# Mutants of a minibinder against a DUF523 domain-containing protein from Bacillota

Target: MILVSACLLGDNCKYNGGNNYTKEIARLKRDIVLPVCPEELGGLLTPRLPAQFDRADGEALLDGRCKVWDAKGNDVTQNFLSGAAKALAMAQRRGVHTAILKERSPSCGVSSVYITERGTAPVVGMGVTAALLKKNGIKVLSDEKLHQWLPLIERDL

Starting binder: MSEEPLRPSVRGEQLGPRSYIFIFKNVRAEDAENAIREIMKSDIFKEIKYIIPVEVDEDVSAFLFARKESSDFDPDEVARLLYEELEKFIEKRR

This is the structural model for those sequences.
């Protein structure tokens, strides 16, 4: 069983109501895929205001060292933490050992995220769900590294 | 032949210097919450920065929390204490 950011499978769960459909990922068999949108699991609507860390990343958020704010200045930290915890519990219940996550998402970013610093460049860091999954022994894979890991996953299927 | 009922379990992991997650399986969310509340009365769990209770379904719950200060609590020992508290609430309900 592989956990997958739901937007990569064509689910319209992006903050703006769109998706990030990725053909190679969507071809995975449904019975081995657990689709998850941590932001919706955490009680956020679709569509919703975009949100980002005020500083640092998801590891700092787990440790209570930063917050997540939406574009109108609402504190949505608890929604992001709740969604991450739900995603992990679902993953462990289903025997998930691997997650395929959408890069640069504040929930799912594997190696980079955005912070409140005004600019378009991401910083090195993890989304809160990605960080939580990794800290609990789940291998996290970036959708942007697809060509590096997909042959290995298909071999094991 | 009757099958053995699924046993309650509690698992814990330290996520960072201040943060932990505990996952309860095969228990009602109410009993898991009560067990958490009892152990949080101890001086060891003072100064909570946040606590997020998460109900995944009727019999699986997670509790993610962080203290305001770093902690070196062993999550396995805390999970064992939570399990002991959990059993008390299950028995009282019977």
């Amino acid at each position: 069983m592989i956990l997958v950011s739901a937007c990569l499978l064509g689910d319209n769960c992006k903050y703006n109501g769109g998706n990030n459909y990725t053909k190679e990922i969507a071809r995975l068999k449904r019975d081995i895929v657990l689709p998850v949108c941590p932001e919706e699991l955490g009680g956020l609507l679709t569509p919703r205001l975009p949100a980002q860390f005020d500083r640092a990343d998801g590891e700092a958020l787990l440790d209570g060292r930063c917050k997540v704010w939406d574009a109108k200045g609402n504190d949505v930290t608890q929604n992001f933490l709740s969604g991450a915890a739900k995603a992990l519990a679902m993953a462990q219940r289903r025997g998930v050992h691997t997650a395929i996550l959408k890069e640069r998402s504040p929930s799912c970013g594997v190696s980079s995220v955005y912070i409140t610093e005004r600019g378009t460049a991401p910083v090195v860091g993890m989304g809160v769900t990605a960080a939580l999954l990794k800290k609990n022994g789940i291998k996290v894979l970036s959708d942007e590294k697809l060509h590096q890991w997909l042959p290995l996953i298909e071999r094991d299927l | 032949m009757s099958e053995e009922p699924l046993r309650p379990s509690v698992r814990g992991e330290q996520l960072g210097p201040r943060s932990y997650i505990f996952i309860f399986k095969n228990v009602r969310a109410e009993d898991a919450e009560n067990a958490i509340r009892e152990i949080m009365k101890s001086d060891i769990f003072k100064e909570i920065k946040y606590i997020i209770p998460v109900e995944v379904d009727e019999d699986v719950s997670a509790f993610l929390f962080a203290r305001k200060e770093s902690s070196d609590f062993d999550p396995d020992e805390v999970a064992r204490l939570l399990y002991e508290e959990l059993e008390k609430f299950i028995e009282k309900r019977r």

All structures and changes in binding described here were computed, not measured.

## The first three strands

The first mutant combined R11M and K49R. Binder Arg11, on strand 1, had no steady contact, while Lys49, on strand 3, lay against target Gly64. Of the two designs, the parent was predicted to bind far better. The mutant had no reliable pose, and neither edit could be singled out.

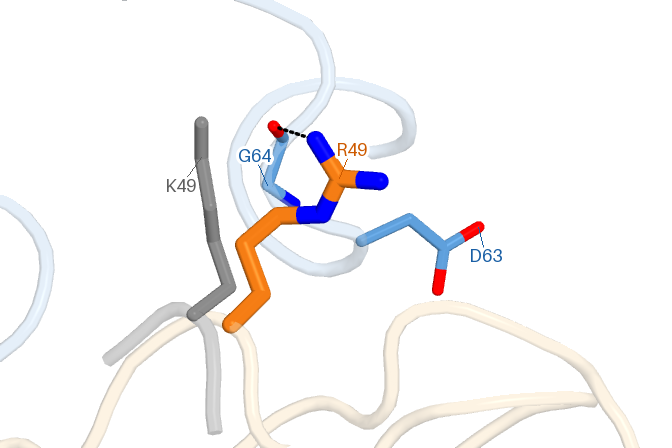
K49R beside target Asp63 and Gly64, with the old side chain gray, the new one orange and target residues blue. These views use one predicted model apiece and draw its polar contacts as dashes; the text goes by what most predictions agree on, which may be fewer bonds.

L15I changed a strand 1 leucine that packed against target Leu132 and Lys135 and hydrogen-bonded to Lys135 through the backbone. The predicted grip loosened sharply, leaving no trustworthy pose. Isoleucine branches nearer the backbone, so leucine's particular shape probably mattered.

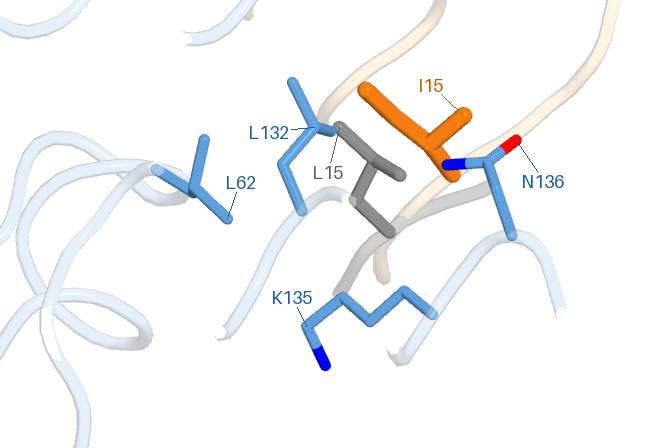
L15I with target Leu62, Leu132, Lys135 and Asn136.

E13N and S19R came together. Binder Glu13 rested on target Asn136, and Ser19, on strand 2, hydrogen-bonded to target Asp63. Predicted engagement faded greatly, and the binder could not be placed reliably. Arginine may have crowded the serine's site, though it was never tried alone.

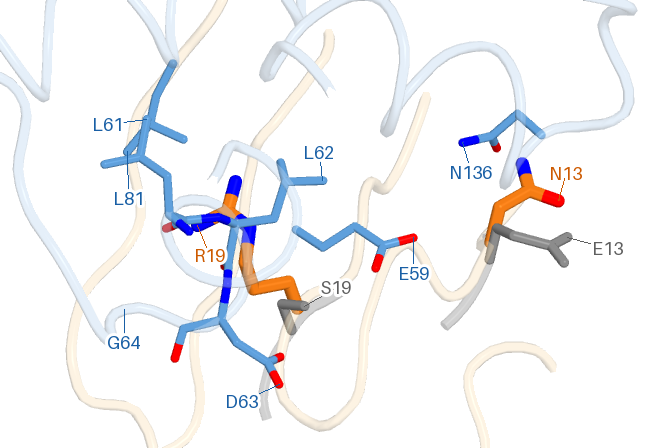
S19R and E13N, overlaid on the parent's pose, with target residues including Leu62, Asp63 and Asn136.

R11P replaced the binder's Arg11, which had no lasting contact. The parent was plainly the better predicted binder, and the mutant's pose was uncertain. Proline lacks a backbone NH and may have distorted the strand.

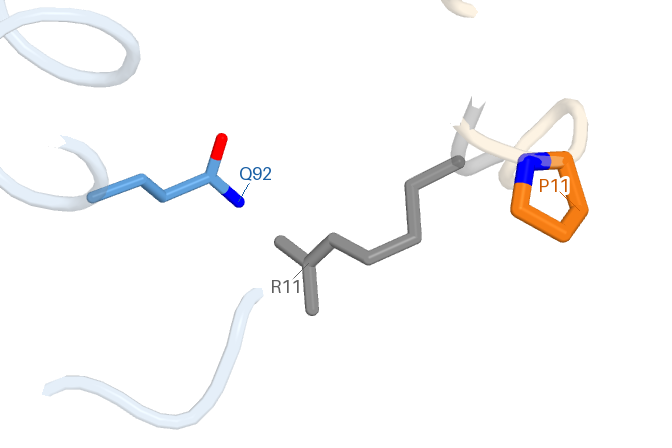
R11P near target Gln92.

R11K was paired with K25E on strand 2, where binder Lys25 only grazed target Gln92; Arg11 had no steady partner. The modelled grip tightened, and this mutant became the parent. Lys11 now brushed Gln92, Glu25 brushed target Arg93, and binder Ile23 gained packing against target Ala89. A negative charge near Arg93 plausibly helped, but the edits were not separated.

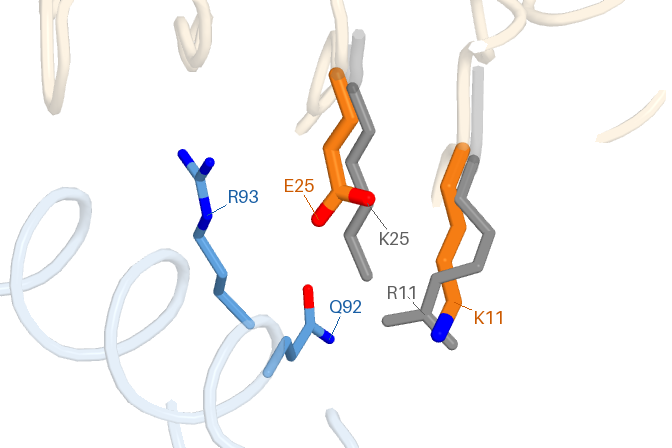
R11K and K25E with target Gln92 and Arg93.

I51L altered a strand 3 residue with no steady target contact. Predicted engagement fell steeply. Leucine made no lasting contact either, yet binder Glu13 lost its packing on target Asn136, as did Arg18 and Ser19 on target Asp63. The effect was presumably indirect, perhaps through the binder's fold.

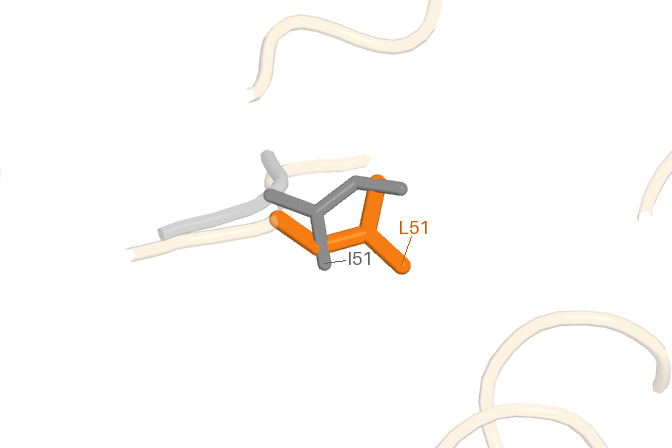
I51L, with no target residue near enough to draw.

G16K added a side chain on strand 1, where glycine just reached target Asp63. The parent was by far the better predicted binder, and the mutant found no dependable pose. Despite the nearby acid, there may have been no room for lysine.

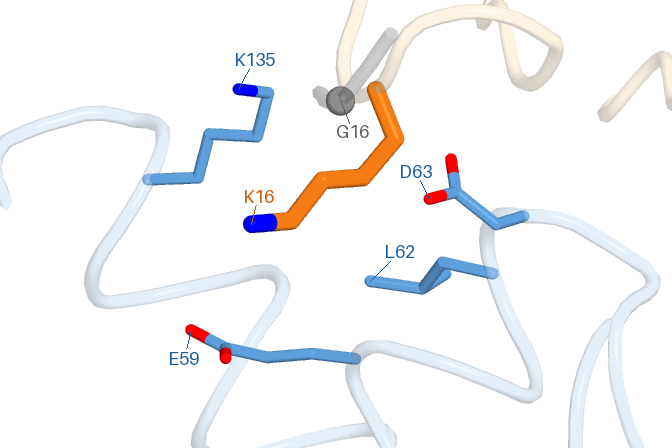
G16K with target Glu59, Leu62, Asp63 and Lys135.

## Around target Arg93

D57L and D59M replaced two binder aspartates, on strand 3 and the following loop, both salt-bridged to target Arg93. The predicted hold weakened drastically, with no convincing pose. Losing both charges was the likely cause, though their shares were unknown.

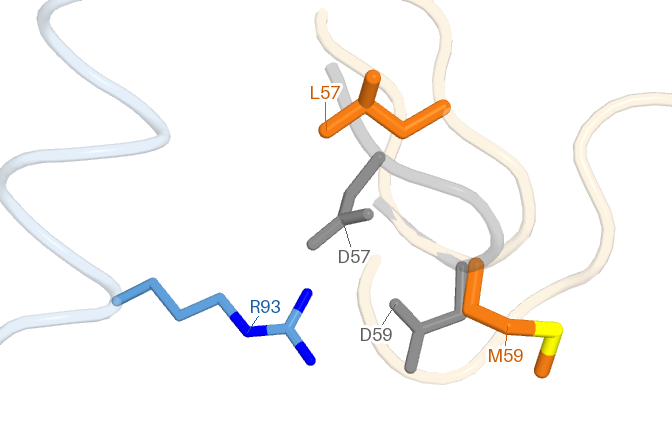
D57L and D59M, overlaid on the parent's pose, with target Arg93.

D57E lengthened one of those Arg93 partners by a carbon. Engagement was predicted to intensify, and the edit was kept. Binder Glu57 bridged to target Arg94 instead, while Asp59 still held Arg93. The extra reach probably let the two acids engage separate arginines.

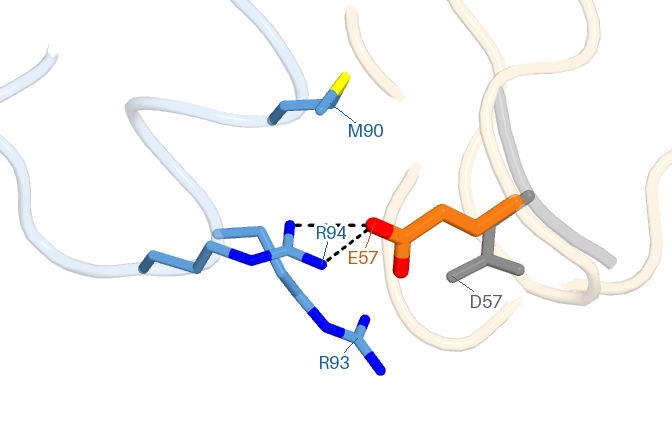
D57E with target Met90, Arg93 and Arg94.

## Across the face of the sheet

E13T shortened the binder residue lying on target Asn136. The predictions favored the parent by a wide margin. Thr13 kept the packing and added a hydrogen bond to Asn136. Elsewhere, binder Glu25 gained a salt bridge to target Arg93 as Asp59 lost one, and Arg18 lost its packing on target Asp63. These mixed changes did not explain so large a drop.

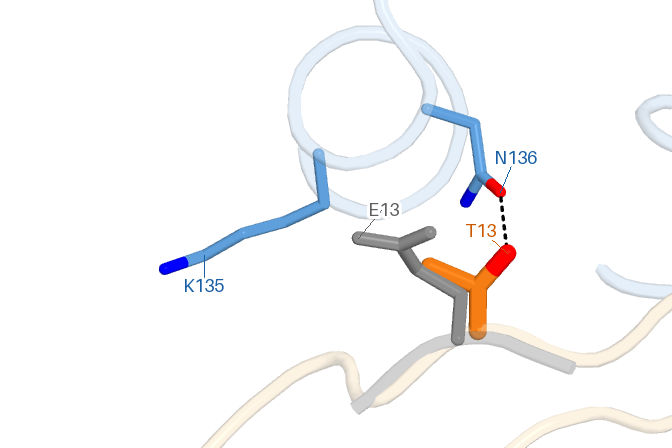
E13T with target Lys135 and Asn136.

G16A and I52L were made together. Binder Gly16 skimmed target Asp63, and Ile52, on strand 3, packed against the helix bearing target Gln78, Leu81 and Ser82. The computed grip slackened greatly, and no pose was credible. Either an added methyl or altered branching could have spoiled a close fit.

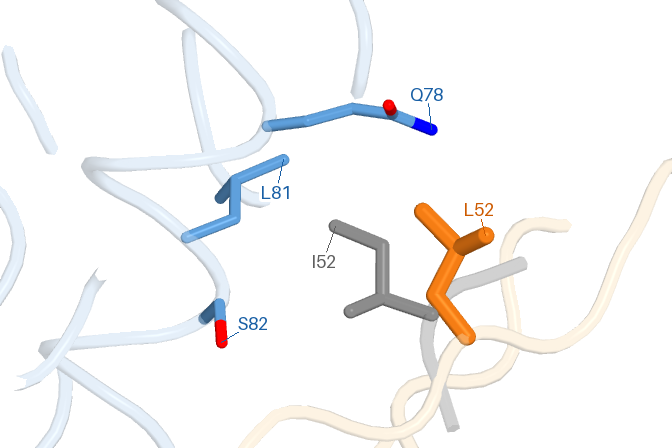
I52L, overlaid on the parent's pose, with target Gln78, Leu81 and Ser82.

Y50F removed the hydroxyl from a strand 3 tyrosine that hydrogen-bonded to the backbone of target Leu62 and packed against Leu62, Gly64 and Leu81. Predicted engagement dropped sharply, without a reliable pose. Since the ring remained, the hydrogen bond was probably an important anchor.

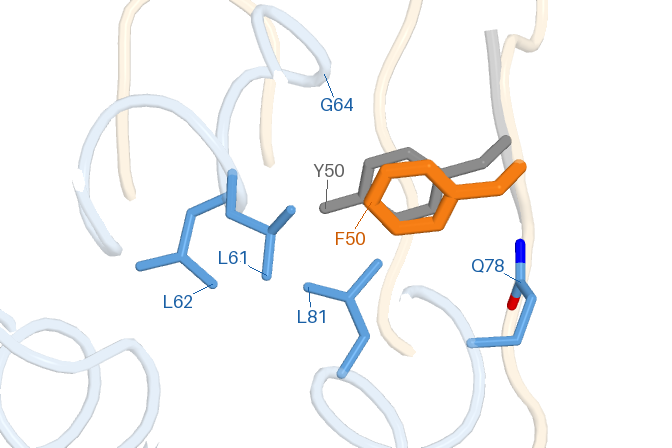
Y50F with target Leu61, Leu62, Gly64, Gln78 and Leu81.

I21W enlarged a strand 2 residue resting on target Ala85 and Leu88. The parent was much the stronger predicted binder, and the mutant's placement was doubtful. Tryptophan was likely too bulky to sit between sheet and helix.

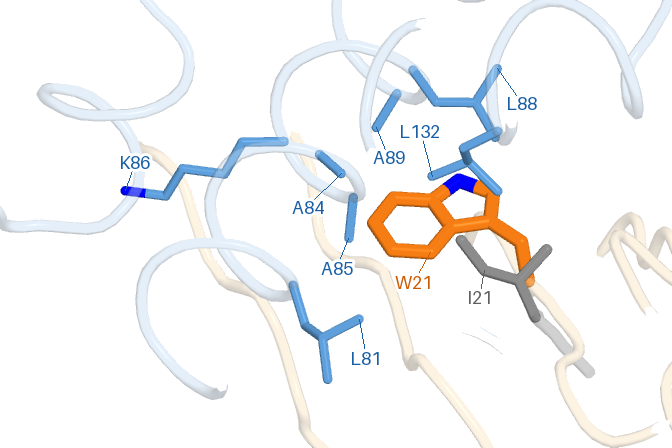
I21W, overlaid on the parent's pose, with target residues including Ala85, Leu88 and Leu132.

L15N put a polar side chain where binder Leu15 met target Leu132 and Lys135. The predicted grip became far looser, and no clear pose emerged. Asparagine resembles leucine in outline, so this site probably needed hydrophobic character as well as shape.

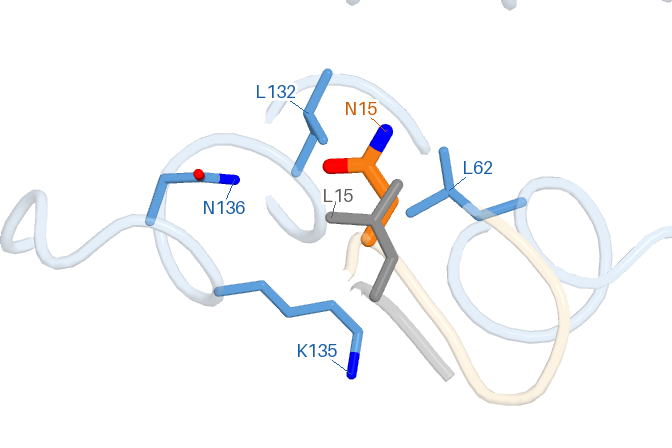
L15N, overlaid on the parent's pose, with target Leu62, Leu132, Lys135 and Asn136.

## The fourth strand and the sheet's margins

V60L extended a strand 4 residue that leaned on target Arg93. Modelled engagement strengthened, making this the new parent. Leu60 packed against both Arg93 and target Ala89, a contact that binder Val56 gave up. Binder Glu25 now bridged to Arg93, and Glu57 returned there from Arg94. The longer side chain may have filled the space better and steadied Arg93 among the acids.

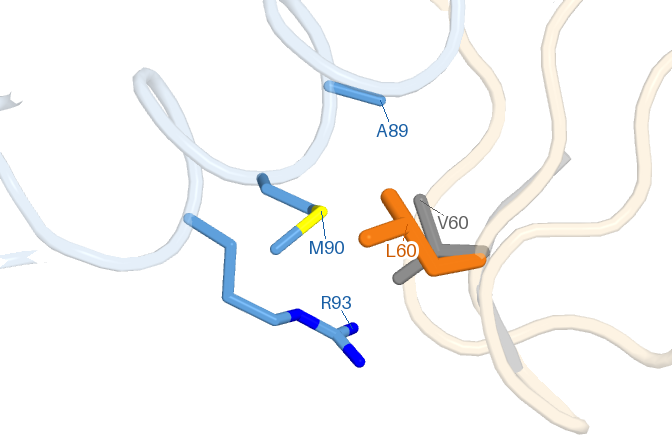
V60L with target Ala89, Met90 and Arg93.

E13T was tried on this parent, where binder Glu13 still lay against target Asn136. Neither design was clearly the better predicted binder, so the parent stayed. Thr13 again hydrogen-bonded to Asn136, while binder Ile21 and Ile23 lost contact with target Leu132 and Ala89, respectively. The two parents differed only by V60L, which suggested that the cost of threonine depended on the rest of the interface.

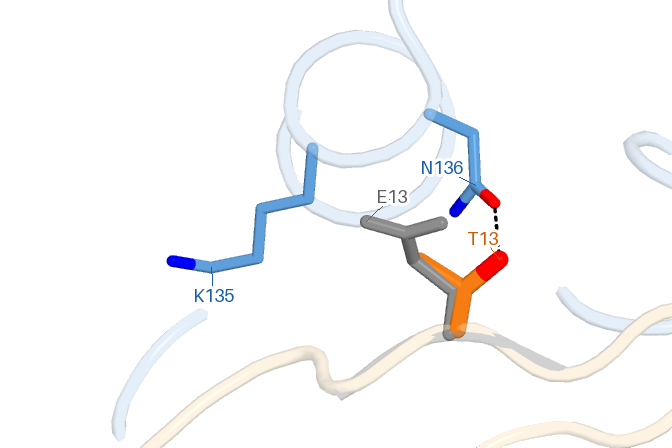
E13T in the Leu60 background, with target Lys135 and Asn136.

L15Y came with E55Q. Binder Leu15 sat on target Leu132 and Lys135, whereas Glu55, on strand 3, scarcely reached target Lys86. The predicted hold was much weakened, with no dependable pose. The other Leu15 mutants made tyrosine the likelier cause, but the lost charge could have contributed.

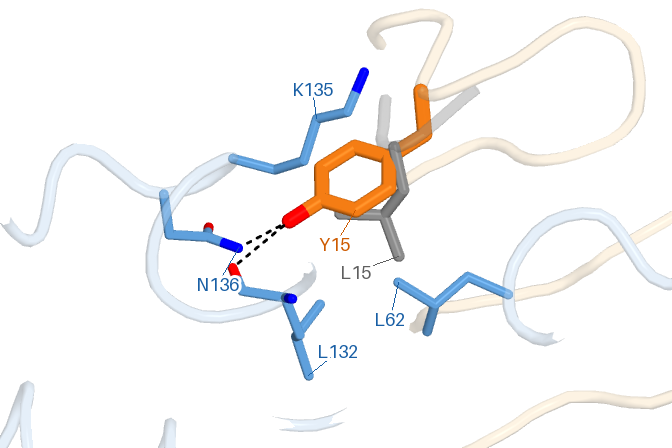
L15Y with target Leu62, Leu132, Lys135 and Asn136.

K11R and I51L changed two binder residues without steady target contacts. Predicted engagement plainly declined. Arg11 hydrogen-bonded to target Gln92 and binder Val56 regained target Ala89, while Leu51 still made no lasting contact. Binder Glu13, Ile21 and Ile23 lost packing on target Asn136, Leu132 and Ala89, respectively. I51L was suspect, having fared badly alone, but arginine could not be cleared.

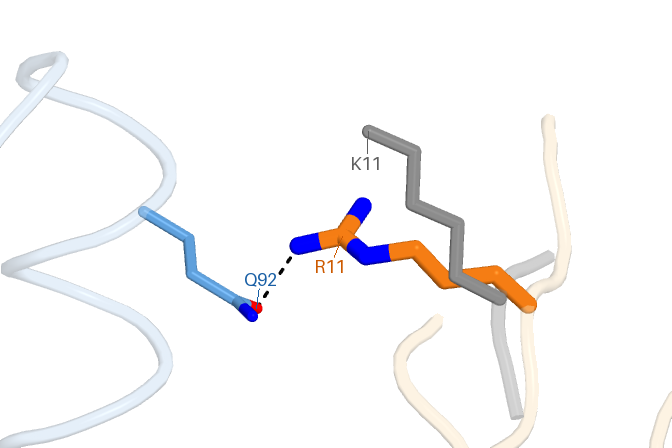
K11R near target Gln92.

## What the target wants

The best design carried R11K, K25E, D57E and V60L. It had a confidently modelled interface and was predicted to bind far better than the starting binder.

Final binder: MSEEPLRPSVKGEQLGPRSYIFIFENVRAEDAENAIREIMKSDIFKEIKYIIPVEVEEDLSAFLFARKESSDFDPDEVARLLYEELEKFIEKRR

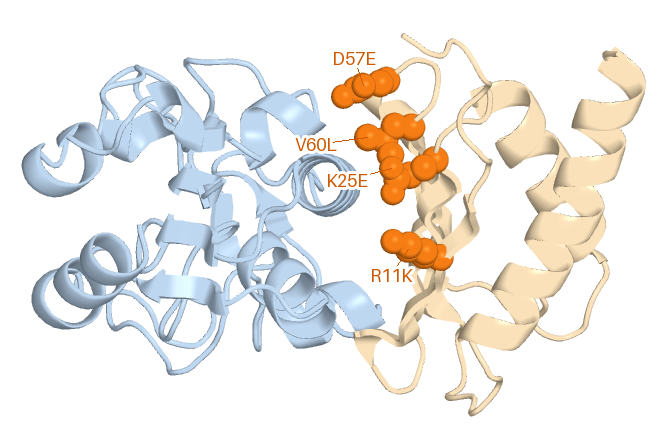
The final complex, with the target pale blue, the binder pale orange and side chains that differ from the start as orange spheres.

The predictions favored a sheet of medium-sized hydrophobic side chains laid across the target's helices. Binder Ile21, Ile23, Ile52, Val54 and Leu64 covered the stretch from target Gln78 to Ala89, although most were never varied alone. Against target Leu132 and Lys135, leucine was preferred at binder position 15 over every alternative tried. Near target Leu62 and Asp63, the models favored Tyr50 with its hydroxyl, and retained Gly16 and the hydrogen bonds from Arg18 and Ser19.

The room for predicted gain lay around target Arg93, which was best met by acids at binder positions 25, 57 and 59, with leucine at 60 packing alongside. The predictions argued against stripping those charges, adding bulk at 16 or 21, and putting proline at 11. They also warned against assuming that a conservative swap is harmless, even away from the contacts as at Ile51, or that one more hydrogen bond will raise the predicted affinity.